The target was an EthD domain-containing protein from Neoarthrinium moseri, or possibly one domain of it: MSKLERVLRLAGTYRRSENLSEKQFYEYISGRHGVECAKIHAKYGVLKYQMAFNTASMRALADSMRISYRMDDHDVEIEYYFKDAAALVALSADKDFQALHIECLPYVQINKSTATMTWIEVYVDNGELVNISSEGKSLQPSFEEQSSVEPALPVANYHDDAGNA

The starting design was an 89-residue minibinder: GRSPSEELRERLARLRSQLRELEEAKEFDRNFFAELIADLRYLERRGNSGAAAALERVEELADNYMELYEEQLKKLKREIRELERKIRR

Computed backbone of the complex, before any changes:
């Protein structure tokens, strides 16, 4: 049985700083930050880099469709897709990326930002079923395989230091 | 509907909020890096493979971040002072 290639996703949600309009935020994040970061991401082999703006107009569209779930109120979700954490580590050391990261911080409320790091499982790709056997069984990894990750940095374990490291 | 004077005060309020956000972010990162560096030094003292190299990289990252924060803070503070002078006129 062949193993699926795994893709990591890092996603963050952000709320714009107080007193910024949606337009001011969008013009900076989409117009400058996204463009300049994309150039750097491409250098480091990031597979996809995407932004999803949760504007008032998007929330109004969802409301008109009578979606019953509670709608999130962040302003943007930013997503990175990569093969492994090494790409992210290399990216984080790039000084132009560091400057862009710090440059954007006045535009967001950092205390209301969130992040997730996840493996991606794809079941439909461009309208086609994928990673499902001819018998209708999932071809995704077992939970044990999916949960097997290496830390990007050494991890301190103060209570388990008796030679385990 | 805003008068020119109201527009300047609203821009000043925005800049002050951005300065506050940047100051909070800097303090958060300073504490984060201090804790991470302490963890890596502990591992280095205990012979963990790779901790010394990771420590060097993280210390460089932390130094770069602090430098960038100071540059951006200086820029924001300058903009605020210029706008405060305009409002006083």

The site took in a helical stretch of the target from Lys95 to Tyr107, the loop just after it, a loop at Ser17 to Leu20 and another at Leu153 to Tyr158. The binder's first helix touched the loops and target Leu105 and Pro106, while its second lay against target Gln98 to Leu105. All structures and changes in binding described here were computed, not measured.

The first candidate, p.Asp39Met, was predicted to bind far worse than the starting design. In the binder's first helix, Asp39 had rested against target Ala156 and hydrogen-bonded to Tyr158. Methionine is a poor substitute for a carboxylate in such a bond, which may explain the loss, but the variant gave no reliable pose to inspect.

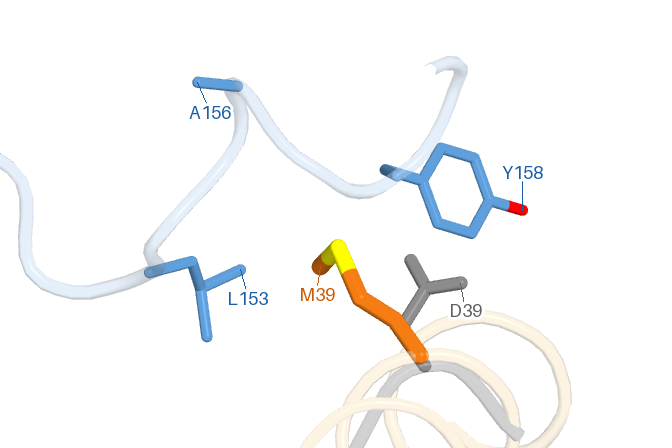
The p.Asp39Met edit near target Leu153, Ala156 and Tyr158, with the old side chain gray, the new one orange and target residues blue. Dashes in these pictures mark polar contacts in a single prediction; a bond that most other predictions lack is treated as absent in the text.

With p.Ala51Phe, the binder was predicted to bind far worse. Ala51, in the second helix, had only grazed target Pro154. An aromatic ring might have needed more room than was available, although this complex too could not be modelled with confidence.

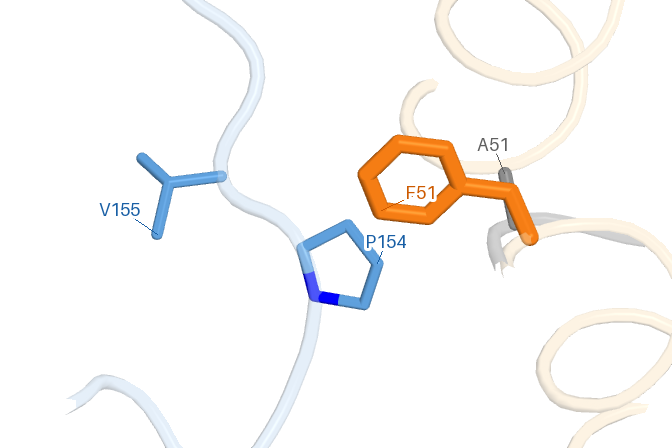
The p.Ala51Phe variant laid onto the earlier design's pose, beside target Pro154 and Val155.

The edit p.Glu21Gln left predicted binding about the same. Glu21, in the first helix, had leaned on target Gln109, whereas glutamine hydrogen-bonded to target Ser17. Binder Arg14 gained a backbone hydrogen bond with target Asn19, and binder Asn64 lost its bond to target Gln98. The negative charge seemed dispensable here, and the starting design remained the running best.

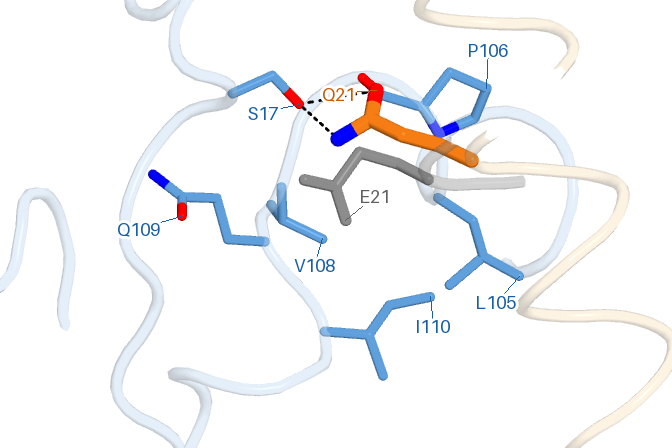
The p.Glu21Gln edit among target Ser17, Leu105, Pro106, Val108, Gln109 and Ile110.

Next came p.Gln18Met, which was predicted to bind far better. Gln18, in the first helix, had touched target Pro106, and methionine reached Tyr107 as well. A flexible, nonpolar side chain probably suited these rings better than an amide that prefers water. Nearby, binder Ser17 settled against target Glu18, and binder Glu21 against target Pro106 and Val108. This candidate became the running best.

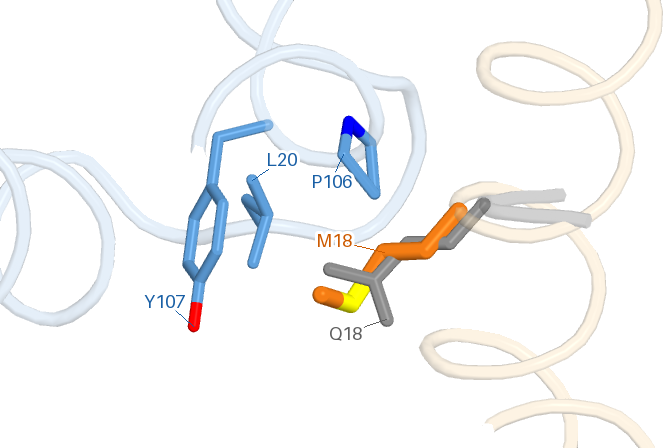
The p.Gln18Met edit beside target Leu20, Pro106 and Tyr107.

Tried on the Met18 design, p.Ala51Phe was predicted to bind far worse. Where alanine had brushed target Pro154, phenylalanine again yielded no trustworthy pose, so the gain at position 18 did not appear to make the ring any more acceptable.

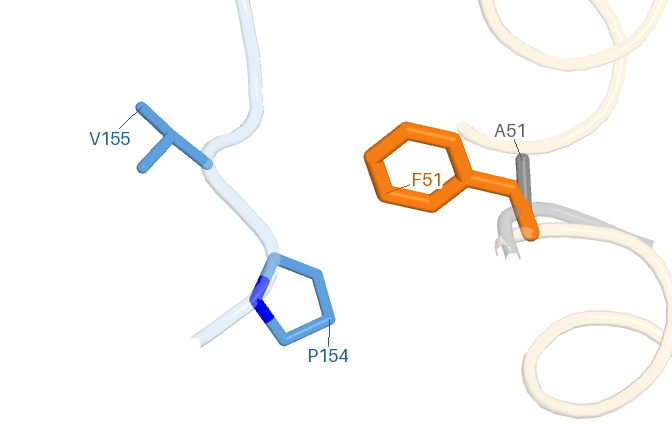
The p.Ala51Phe edit next to target Pro154 and Val155.

The candidate carrying p.Met18Asn was predicted to bind far worse than the running best. Asparagine kept target Pro106 and hydrogen-bonded to target Asn19, but gave up Tyr107. Binder Arg14 left target Leu20 and Gln24, and binder Ser17 lost its bond to the backbone of target Glu18, though contacts with target His101 and Leu105 appeared elsewhere. With both amides faring poorly beside methionine, nonpolar reach seemed to matter more than a hydrogen bond.

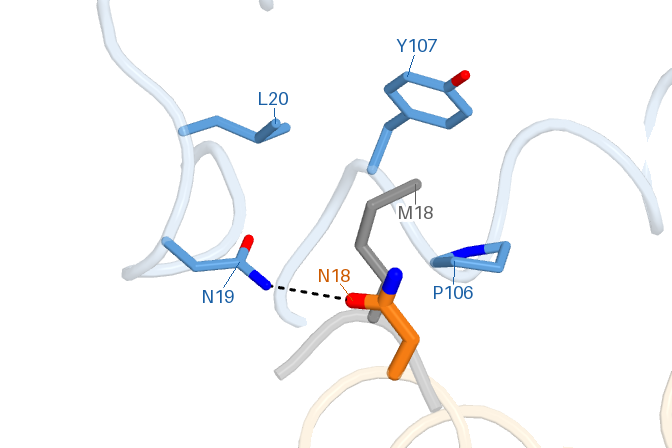
The p.Met18Asn edit with target Asn19, Leu20, Pro106 and Tyr107.

For p.Leu61Arg, predicted binding was essentially unchanged. Both side chains lay against target Gln98 from the second helix, arginine's aliphatic stem presumably standing in for leucine. A salt bridge appeared between binder Glu60 and target Lys95 without evident benefit, and Leu61 stayed.

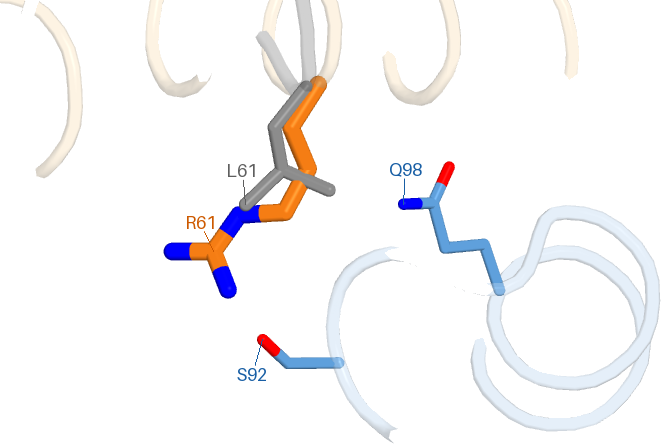
The p.Leu61Arg edit near target Ser92 and Gln98.

Also in the second helix, p.Ala54Ile was predicted to bind far worse. Isoleucine, like alanine, made only glancing contact with target Leu153 and Pro154, and binder Ala51 came to rest on Pro154. These contacts did not explain the drop; a bulky, branched side chain may have disturbed the binder's own packing.

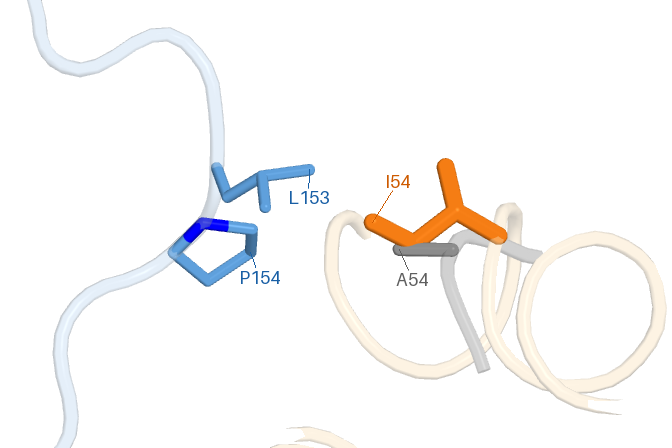
The p.Ala54Ile edit beside target Leu153 and Pro154.

The p.Ala25Glu candidate was predicted to bind far worse. Ala25, in the first helix, had sat against target Leu105 and Ile110, and glutamate kept only Ile110. Binder Leu22 picked up Leu105, but binder Ser17 parted from target Glu18 and binder Arg14 from target Gln24. A larger, charged side chain was probably ill suited to these hydrophobic neighbors.

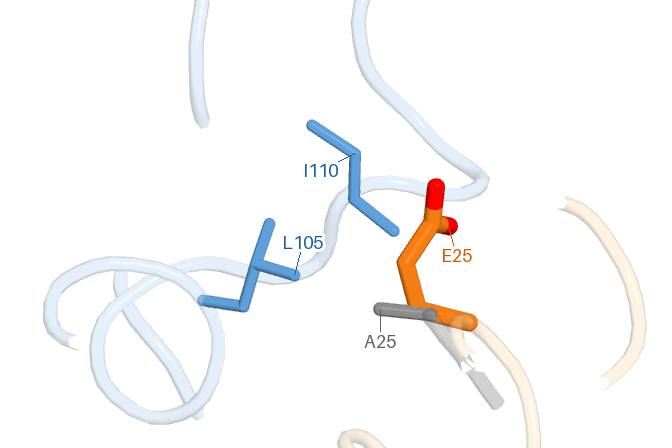
The p.Ala25Glu edit with target Leu105 and Ile110.

After the edit p.Leu22Ile, the binder was predicted to bind far worse. Either residue touched target Pro106, yet binder Arg14 and Ser17 lost the same contacts as with Asn18. Isoleucine branches closer to the backbone than leucine and may have shifted the first helix, a reminder that equal size and hydrophobicity do not guarantee equal fit.

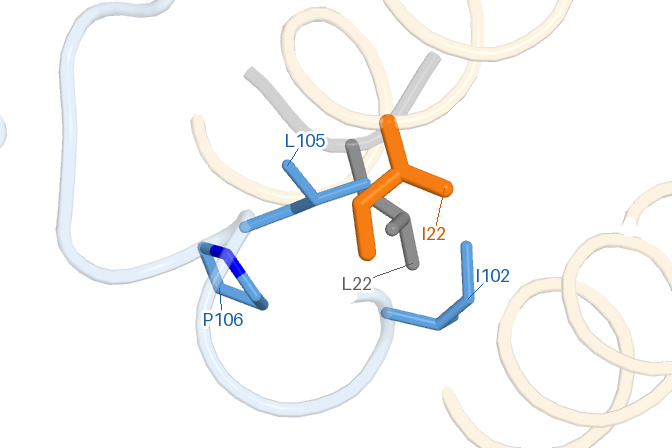
The p.Leu22Ile edit near target Ile102, Leu105 and Pro106.

The design with p.Leu68Thr was predicted to bind far worse. From the second helix, Leu68 had covered target Gln98, Ala99 and Ile102, and the shorter, more polar threonine missed Gln98. Binder Gln72 gained a hydrogen bond to the backbone of target Ala99 and touched Glu103, but the same Arg14 and Ser17 contacts went again. Reduced nonpolar coverage was a plausible cause.

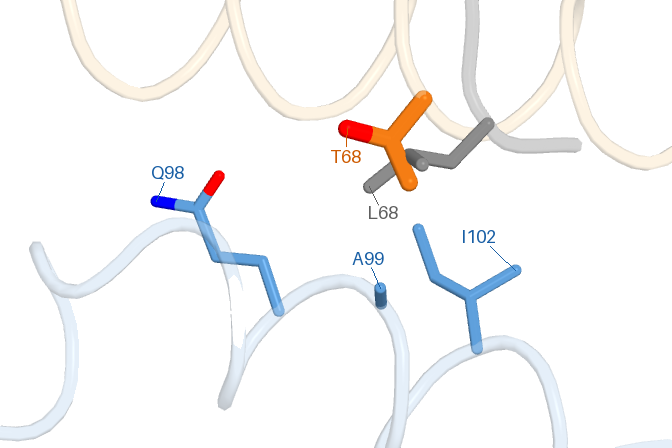
The p.Leu68Thr edit against target Gln98, Ala99 and Ile102.

The edit p.Ala34Pro gave a design that was predicted to bind better. Neither residue at this first-helix position made lasting contact with the target, though binder Asn48, in a loop, now rested on target Pro154. Proline restricts the backbone and might have adjusted the binder's shape, but the contacts did not establish this. Pro34 joined Met18 in the running best.

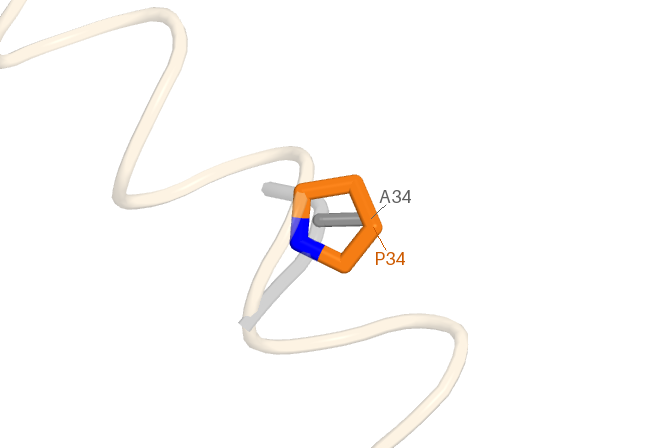
The p.Ala34Pro edit, with no target residue close enough to be drawn.

With p.Lys77Arg, the binder was predicted to bind about as well as before. This second-helix position had no consistent target contact with either residue, and the positive charge was preserved. Lys77 was retained.

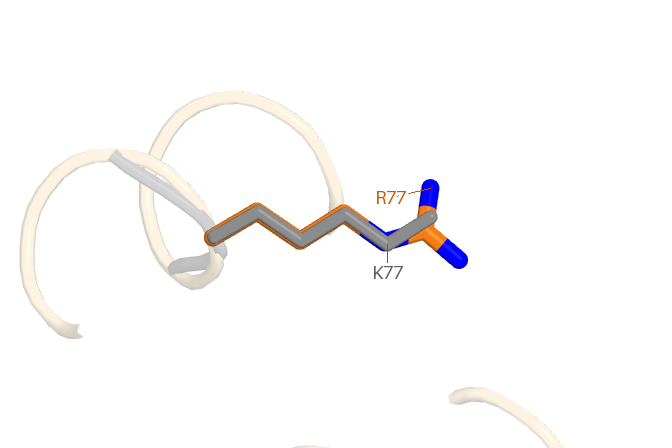
The p.Lys77Arg edit, with no target residue near enough to show.

On the Met18 and Pro34 design, p.Ala51Phe was predicted to bind far worse. This time a pose emerged, with phenylalanine pressing on the target Pro154 that alanine had grazed, and binder Leu40 joining it. However, binder Leu36 lost target Leu153, and binder Asp39 lost target Ala156 and the hydrogen bond to Tyr158. The ring apparently bought local contact at the expense of the rest of that loop.

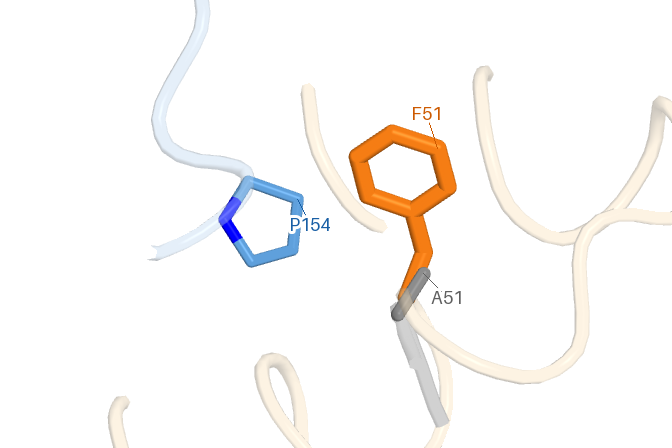
The p.Ala51Phe edit beside target Pro154.

Applied to the same running best, p.Leu61Arg made no appreciable difference to predicted binding. Arginine again took over leucine's contact with target Gln98, now with no changes elsewhere, and was not carried forward.

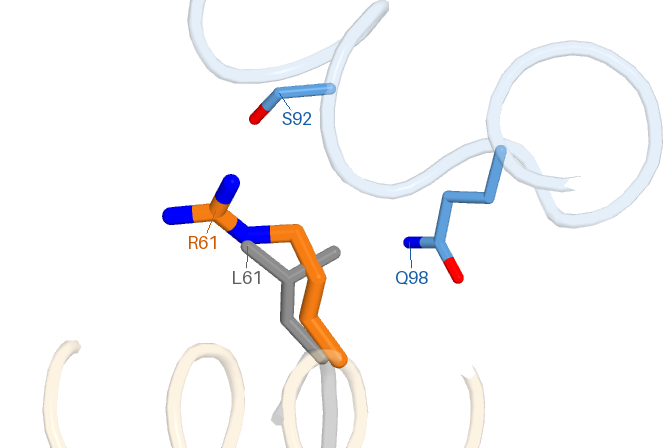
The p.Leu61Arg edit with target Ser92 and Gln98.

The p.Asp39Leu candidate was predicted to bind far worse. Aspartate had touched target Ala156 and Tyr158 and hydrogen-bonded to the latter, whereas leucine held no stable contact. Binder Leu36 and Tyr42 also let go of target Leu153 and Tyr158, and binder Glu21 lost its bond to the backbone of target Ile110, although binder Leu76 reached target Pro106. Together with the methionine result, this suggested that Asp39's polar contact helped secure the loop.

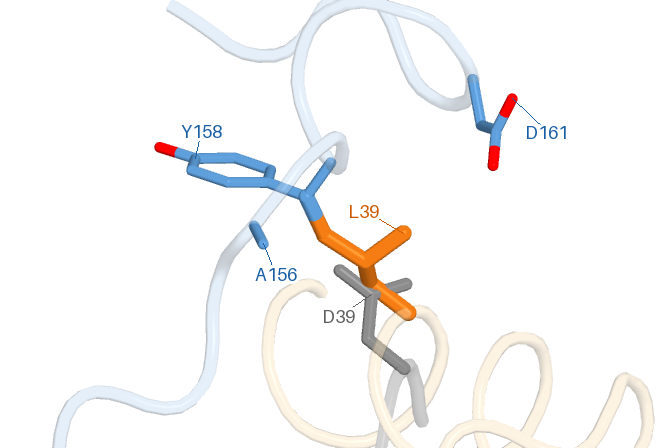
The p.Asp39Leu edit near target Ala156, Tyr158 and Asp161.

As for p.Leu68Arg, it was predicted to bind worse. Arginine kept leucine's contacts with target Ala99 and Ile102 but, like threonine, missed Gln98. Its long stem may have preserved more nonpolar packing than threonine could, consistent with the milder penalty.

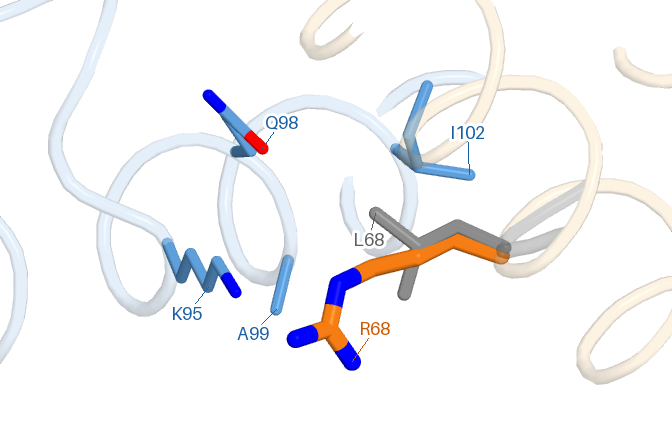
The p.Leu68Arg edit among target Lys95, Gln98, Ala99 and Ile102.

The best design overall was p.Gln18Met/p.Ala34Pro, which had a confidently modelled interface and was predicted to bind far better than the start: GRSPSEELRERLARLRSMLRELEEAKEFDRNFFPELIADLRYLERRGNSGAAAALERVEELADNYMELYEEQLKKLKREIRELERKIRR

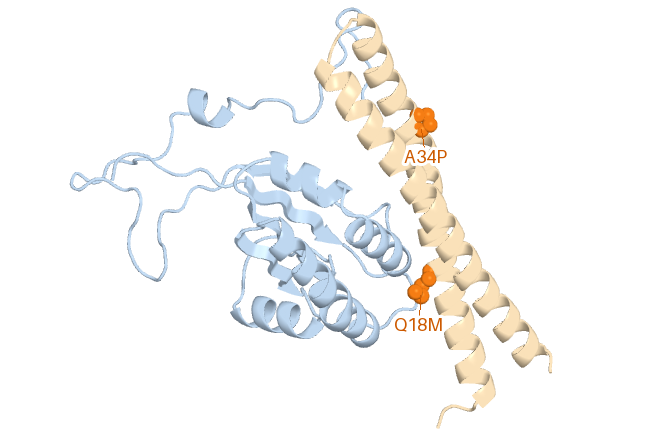
The whole final complex, with the target pale blue, the binder pale orange and the side chains that differ from the start as orange spheres.

For this target, the predictions favored nonpolar side chains of particular shapes along the helical stretch: binder Met18 on target Pro106 and Tyr107, binder Leu22 on Pro106, a small binder Ala25 by Leu105, and binder Leu68 across Gln98, Ala99 and Ile102. Binder Tyr65 and Tyr69 also covered target Ile102, though neither was varied. At the target's Leu153 to Tyr158 loop, the predictions favored binder Asp39 hydrogen-bonding to Tyr158, flanked by the untested Leu36, Tyr42 and Leu43, with alanines kept at binder positions 51 and 54. Away from the interface, they preferred proline at binder position 34, for unclear reasons.

Binder positions 21, 61 and 77 tolerated the replacements tried. The changes to avoid, on these predictions, were amides at 18, isoleucine at 22, glutamate at 25, hydrophobic replacements for Asp39, added bulk at 51 or 54, and polar or charged replacements for Leu68.